Designing a nanobody against the transcriptional regulator WhiB

The surface that this nanobody came to cover lay on WhiB, a transcriptional regulator from Actinomycetota. It was mostly helical, with a short glycine-rich loop, and mixed charged, polar and hydrophobic side chains. Every structure and binding outcome here was computed, and none was measured.

Target sequence: MAALPDDSWEHKAACRGPQSQVFFPPPRFERKDEKLSREGRAKAICGQCSVIKDCLSYALDIREPHGIWGGANEAERRQVLLTRDIQAAS

Starting nanobody: QVQLQESGGGLVQAGGSLTLSCAVSGLTLGINTMGWFRQAPGKEREFVAAINELVDLTYYTDSVKGRFTISRDNAKNTVFLQMNSLKPEDTAVYYCAASRGLLGLLKPQEEKYDYWGQGTQVTVSS

Backbone model:
């Protein structure tokens, strides 16, 4: 993975703690209940993060395809981008 | 525990304005999508508007665009629906709702909203 830009919010991110693995799906099949549990743990960490808005904005800007960033999973981020495109075209 | 309490409903003449409020407690600020739904007599409950300030997006059903404005006061943890140019077809019980995620904004379906208020009646006379 290429190095991220040096942003001050990165040093404050709660997802850099010991539970960082919950932010990404495992390299194997994941049942729906396992995914909901893992994503719930990740989103709870994001909810305590002082830089949650910066994290999500960054992931949206680079169109990050994987993991939970700023409390949003991949599908949620795709829908935000789609919604923004529709609203900008009007 | 999450509690949503609507207020500000009432009787208003067509062309008039009304502001609904929804007091919110028990939610984590910044990640919940807040929305308004309404149910007219004999009809299914329908989506009206949603806001999520984490992504700075609002969404409105077509019949209210340009007339209704959803907003939030973070200091008071309150969501508002400003309703202008009211029409008799806007008569309904209005419900405040909250989603635990962004999908309530992006796919404004009832099942994406986990928490609901008791509703406030809005009646628009001709």
């Amino acid at each position: 993975m290429a190095a991220l830009p040096d942003d001050s919010w990165e040093h404050k991110a709660a997802c850099r703690g010991p539970q960082s693995q919950v932010f990404f799906p495992p390299p194997r099949f994941e049942r729906k209940d396992e995914k909901l549990s893992r994503e719930g743990r990740a989103k709870a960490i994001c909810g305590q993060c002082s830089v949650i808005k910066d994290c999500l904005s960054y992931a949206l800007d680079i169109r990050e395809p994987h993991g939970i960033w700023g409390g949003a999973n991949e599908a949620e981020r795709r829908q935000v981008l789609l919604t923004r495109d529709i609203q900008a075209a009007s | 525990q999450v509690q949503l309490q609507e207020s500000g409903g009432g009787l208003v003449q067509a062309g008039g304005s009304l502001t609904l409020s929804c007091a919110v407690s028990g939610l984590t600020l910044g990640i919940n999508t807040m929305g308004w739904f309404r149910q007219a007599p004999g009809k299914e409950r329908e989506f009206v508007a949603a806001i999520n300030e984490l992504v700075d997006l609002t969404y409105y059903t077509d019949s209210v665009k340009g007339r209704f404005t959803i907003s939030r006061d973070n200091a008071k943890n309150t969501v508002f629906l400003q309703m202008n140019s009211l029409k008799p077809e806007d008569t309904a019980v209005y419900y405040c709702a909250a989603s635990r995620g962004l999908l309530g904004l992006l796919k404004p379906q009832e099942e994406k909203y986990d928490y609901w208020g008791q509703g406030t009646q809005v009646t628009v006379s001709s």

Residues were numbered sequentially along each chain, not by an antibody scheme. All replacements were in the binder, mainly in its recognition loops, CDR1 to CDR3. Each variant was built on and compared with the best design so far, called the working design. At first this was the starting nanobody, which could not be placed reliably on the target.

1. With L to R at position 57 (CDR2) and L to Q at position 103 (CDR3), binding was expected to decrease. Both replacements traded a hydrophobic side chain for a polar one, but neither design had a dependable pose from which to read a cause.

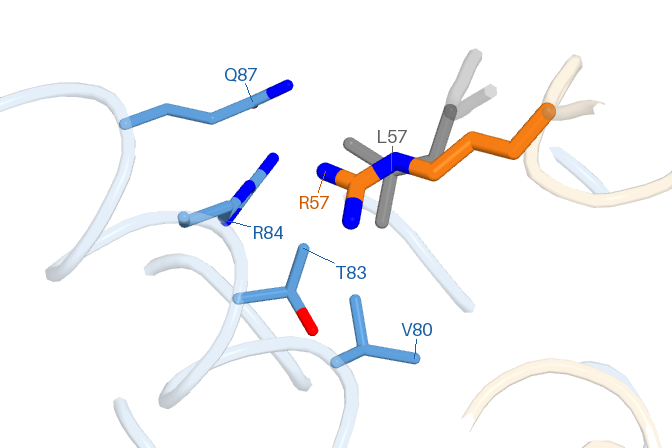
L to R at position 57 near target V80, T83, R84 and Q87, with the old side chain gray, the new one orange and target residues blue. Each close-up shows one of several predicted models, with close polar atoms joined by dashes; the text goes by what most predictions agree on, which may be fewer bonds.

2. The variant with Y to F at position 59 (CDR2) and L to I at position 106 (CDR3) looked about even in the prediction. Removing a hydroxyl and moving a branch were conservative changes. Placement stayed uncertain, and the starting design was retained.

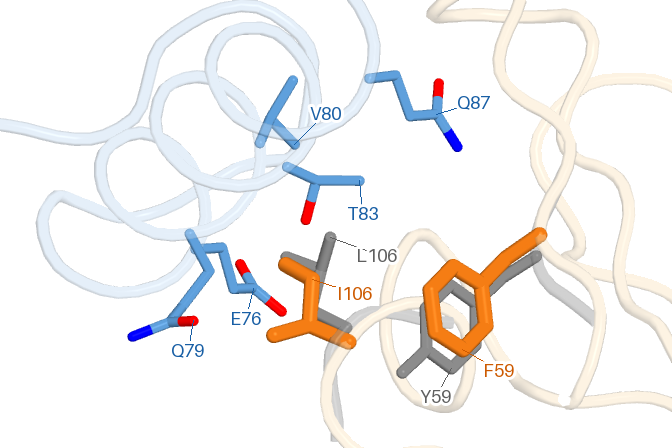
Y to F at position 59 and L to I at position 106, with target E76, Q79, V80, T83 and Q87.

3. For L to S at position 54 (CDR2) with L to N at position 103, predicted affinity fell. Two leucines became small polar residues, which may have removed useful hydrophobic surface, although no trustworthy pose was available to show it.

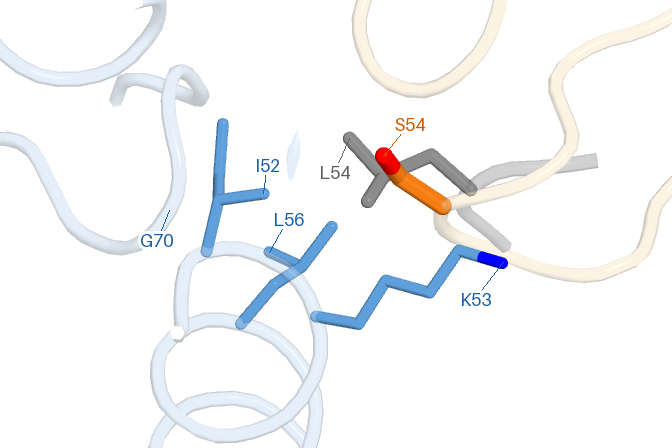
L to S at position 54, with target I52, K53, L56 and G70.

4. Upon replacing L with R at both positions 102 and 106 in CDR3, the modelled complex formed less readily. Charged groups are costly to bury without partners, but with the binder still unplaced, that explanation remained a guess.

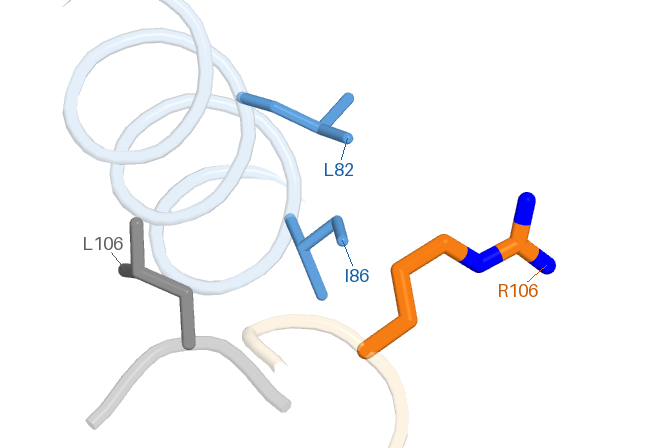
L to R at position 106 near target L82 and I86, with the old binder laid onto the new pose.

5. The variant combining L to M at position 57 and Y to A at position 59 was a weaker predicted binder. CDR2 gained a more flexible side chain and lost an aromatic ring. No reliable contacts existed to explain the result.

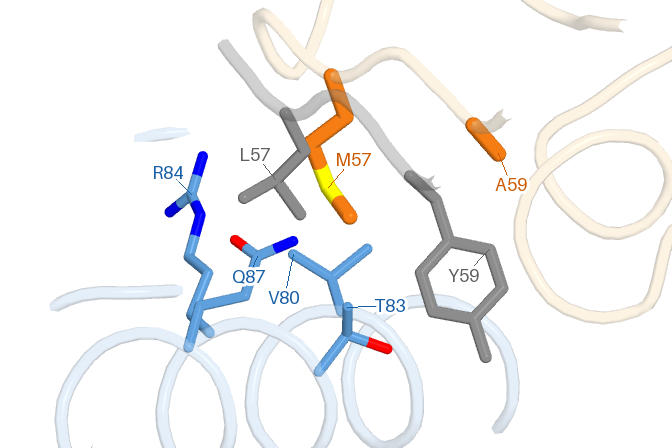
L to M at position 57 and Y to A at position 59, with target V80, T83, R84 and Q87.

6. With L to F at position 54 and L to K at position 103, binding was expected to decrease, and the pose remained unresolved. Every polar replacement of binder L103 had accompanied a setback, though never without a second change.

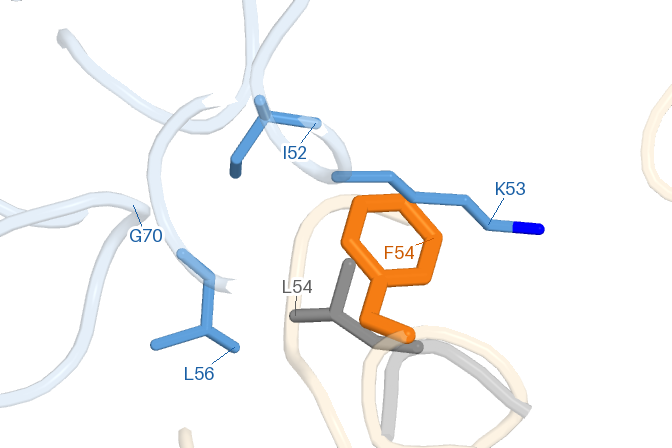
L to F at position 54, with target I52, K53, L56 and G70.

7. The variant with L to N at position 29 (CDR1) and K to N at position 107 (CDR3) looked like an improvement in the prediction. A credible pose appeared, in which binder N29 grazed target G47 and binder N107 made no lasting contact. So little contact did not explain the gain. This became the working design.

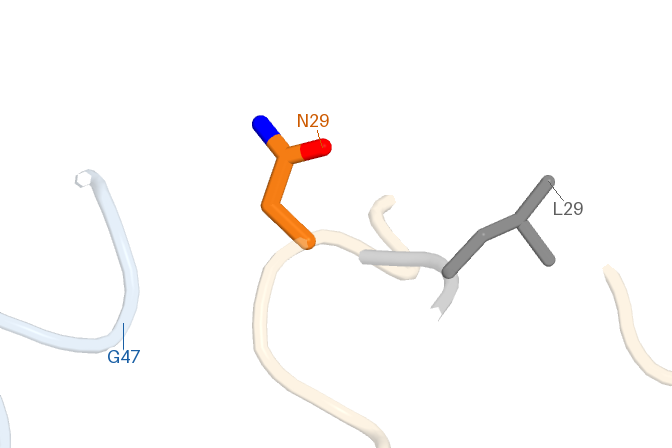
L to N at position 29 near target G47, with the old binder laid onto the new pose.

8. For E to D at position 53 (CDR2) with Y to L at position 59, predicted affinity rose. Binder D53 kept the backbone hydrogen bond to target K53. Binder L59 brushed target T83 and Q87, where tyrosine had made no steady contact, while binder L57 lost its packing against target R84. These mixed changes gave no clear cause. Both replacements were carried forward.

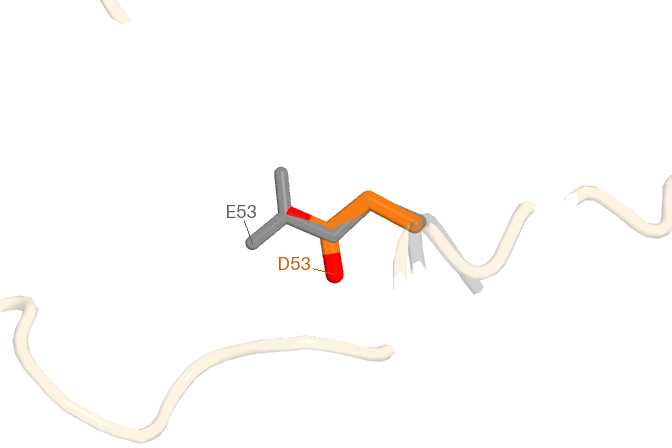
E to D at position 53, with no target residue close enough to be drawn.

9. Upon G to F at position 30 (CDR1) and L to V at position 59, the modelled complex formed less readily. Glycine had only skimmed target G47, whereas phenylalanine packed against target G47 and Q48, and binder L57 regained target R84. The shorter valine lost touch with target T83 and Q87. Extra packing did not guarantee a better design.

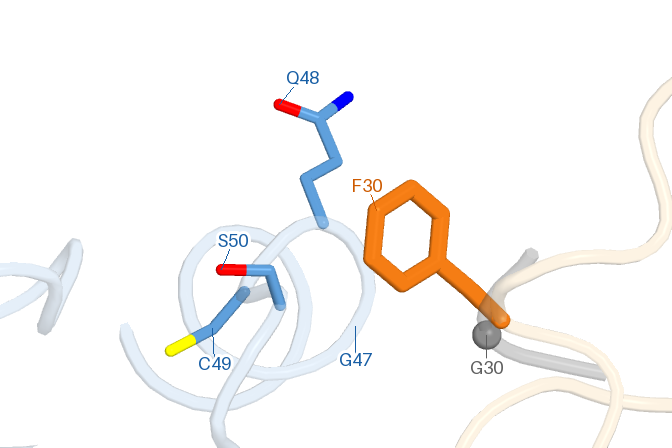
G to F at position 30 near target G47, Q48, C49 and S50, with the old binder laid onto the new pose.

10. The variant with T to L at position 58 (CDR2) and L to Y at position 106 was a far weaker predicted binder. Binder T58 had made a backbone hydrogen bond to target Q87, and binder L106 had rested against target Q79 and V80. Now no reliable pose remained, perhaps because one or both larger side chains fitted poorly.

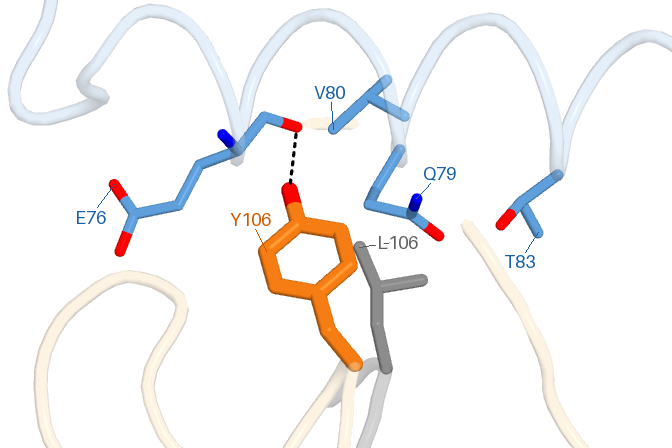
L to Y at position 106, with target E76, Q79, V80 and T83.

11. With D to W at position 53 and L to N at position 106, binding was expected to decrease. Tryptophan only grazed target K53, and the backbone hydrogen bond was gone. Asparagine packed against and hydrogen-bonded to target Q79 but lost target V80, a natural partner for leucine. These losses apparently outweighed both the new bond and binder L57's renewed packing on target R84.

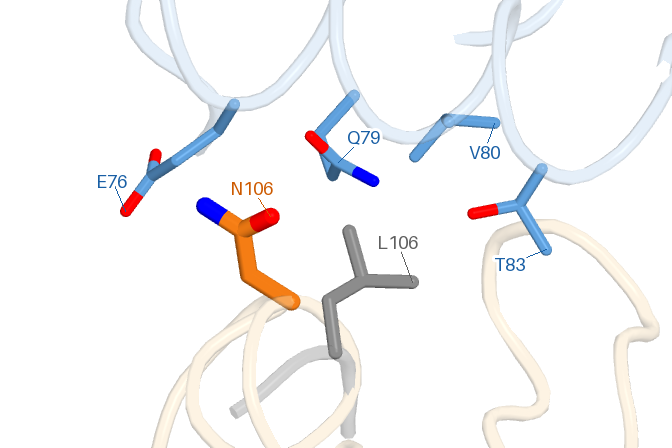
L to N at position 106, with target E76, Q79, V80 and T83.

12. The variant with G to S at position 30 and L to H at position 102 looked like a large step backward in the prediction. Serine lost the light contact with target G47. Leucine had brushed target A72 and V80, while histidine brushed target K43 and G71 instead. Binder L106 lost its packing on target Q79 and binder L57 gained target R84, suggesting that the loops had shifted.

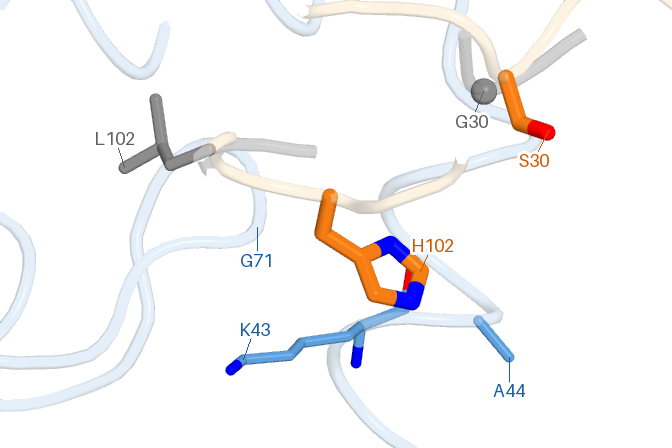
G to S at position 30 and L to H at position 102 near target K43, A44 and G71, with the old binder laid onto the new pose.

13. For G to A at position 30 with V to Q at position 55 (CDR2), predicted affinity fell sharply, and the pose became unreliable. Binder V55 had packed against target L56 and V80 and made a backbone hydrogen bond to target R84. A longer, polar glutamine plausibly suited that hydrophobic patch poorly.

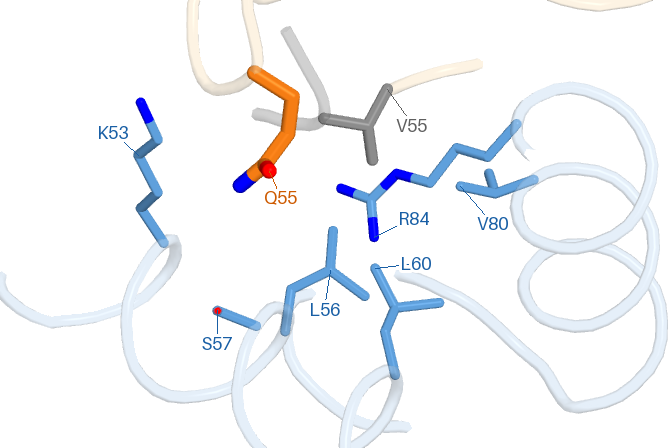
V to Q at position 55 near target K53, L56, S57, L60, V80 and R84, with the variant laid onto the earlier pose.

14. Upon G to N at position 30 and V to R at position 55, the modelled complex formed much less readily, again without a dependable pose. Arginine would have brought positive charge to valine's hydrophobic site, near target K53 and R84, though the loss of glycine might also have mattered.

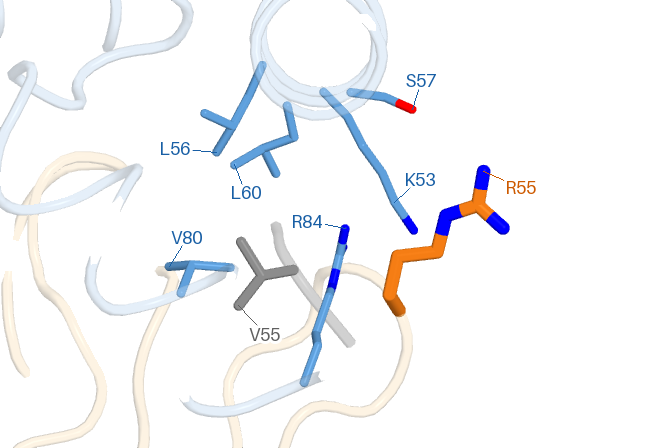
V to R at position 55 near target K53, L56, S57, L60, V80 and R84, with the variant laid onto the earlier pose.

15. The variant with N to S at position 29 and G to I at position 30 was a weaker predicted binder. Both old residues had lightly touched target G47, and neither new one did so steadily. Glycine may have allowed a close approach or a loop shape that other residues disfavored.

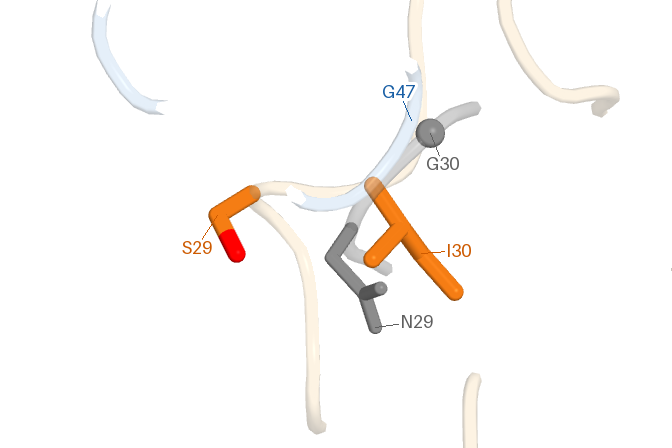
N to S at position 29 and G to I at position 30, with target G47.

16. With D to W at position 56 (CDR2) and T to S at position 58, binding was expected to decrease greatly. Binder D56 had formed a salt bridge with target K53, which tryptophan could not reproduce. That seemed the likelier cause, since serine could in principle keep the backbone bond to target Q87, but no reliable pose survived to confirm it.

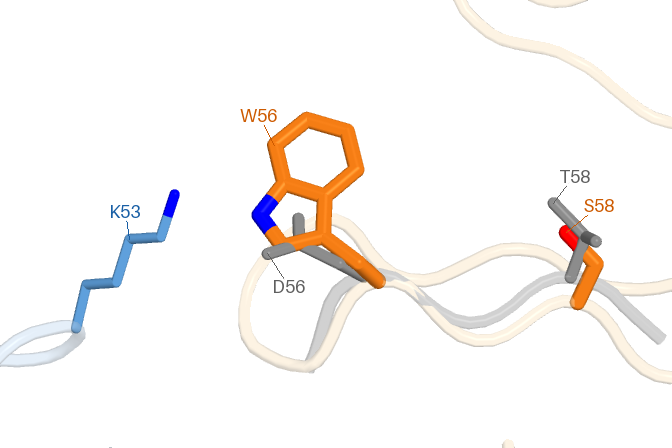
D to W at position 56 and T to S at position 58, with target K53.

17. The variant with D to E at position 53 and L to P at position 102 looked like a major step backward in the prediction, with no credible pose. Glutamate had earlier supported the same backbone bond to target K53 as aspartate. Suspicion therefore fell on proline, which restricts the backbone and might have distorted CDR3 near target A72 and V80.

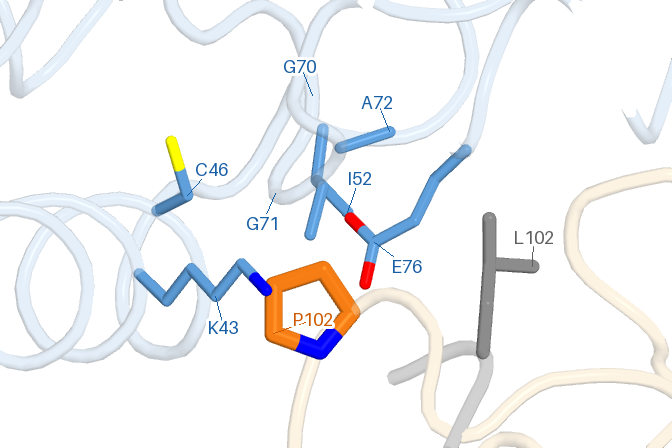
L to P at position 102 near target K43, C46, I52, G70, G71, A72 and E76, with the variant laid onto the earlier pose.

18. For G to E at position 30 with V to F at position 55, predicted affinity fell steeply, and placement became uncertain. Phenylalanine was hydrophobic but, like glutamine and arginine, larger than valine, so space beside target L56 and V80 may have been limiting. All three variants also replaced binder G30, leaving the cause unsettled.

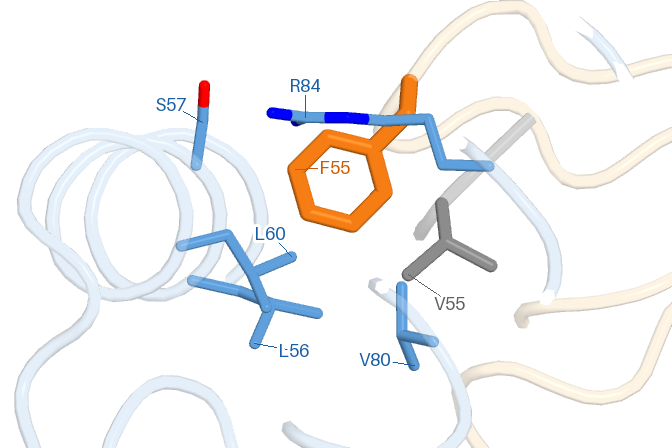
V to F at position 55, with target L56, S57, L60, V80 and R84.

19. Upon R to F at position 100 and G to L at position 101 in CDR3, the modelled complex formed more readily. Neither old residue had contacted the target steadily. Both new ones packed against target K43, leucine also reached target G71, and binder L106 gained packing on target E76. Lysine's hydrocarbon stem probably suited these nonpolar partners, and removing arginine may have eased repulsion. Both replacements were kept.

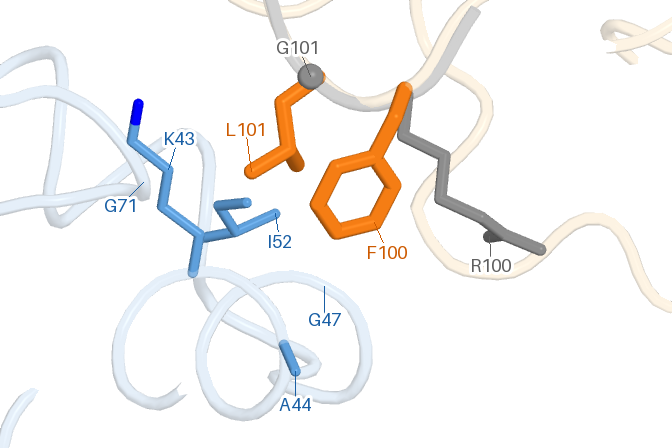
R to F at position 100 and G to L at position 101, with target K43, A44, G47, I52 and G71.

Variant 19 was the best overall, combining the replacements from variants 7, 8 and 19. It was predicted to bind far better than the start, with moderate confidence in its interface.

Final nanobody: QVQLQESGGGLVQAGGSLTLSCAVSGLTNGINTMGWFRQAPGKEREFVAAINDLVDLTLYTDSVKGRFTISRDNAKNTVFLQMNSLKPEDTAVYYCAASFLLLGLLNPQEEKYDYWGQGTQVTVSS

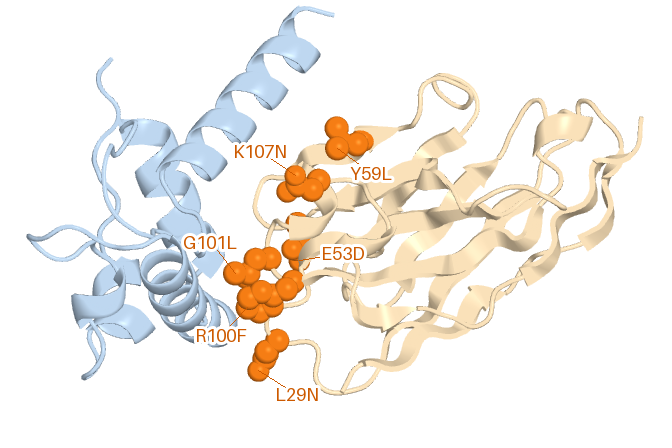
The final complex, with the target pale blue, the binder pale orange and side chains differing from the start as orange spheres.

The predictions favored an interface carried largely by CDR2. Binder L54 packed against target I52, K53 and L56, compact binder V55 against target L56 and V80, and binder L57 against target T83 and R84. Acidic binder D56 paired with target K53. Binder D53, V55 and T58 added backbone hydrogen bonds to target K53, R84 and Q87, respectively.

In CDR3, the predictions favored hydrophobic side chains: binder F100 and L101 around target K43, and binder L106 against target E76 and Q79, with a backbone hydrogen bond to the latter. In CDR1 they favored glycine at position 30, whose backbone hydrogen-bonded to that of target G47.

Because replacements always came in pairs, individual effects remained inferences. Within that limit, the predictions argued against any side chain at binder position 30, larger residues at 55, tryptophan at 53 or 56, proline at 102, and polar substitutes for the CDR3 leucines.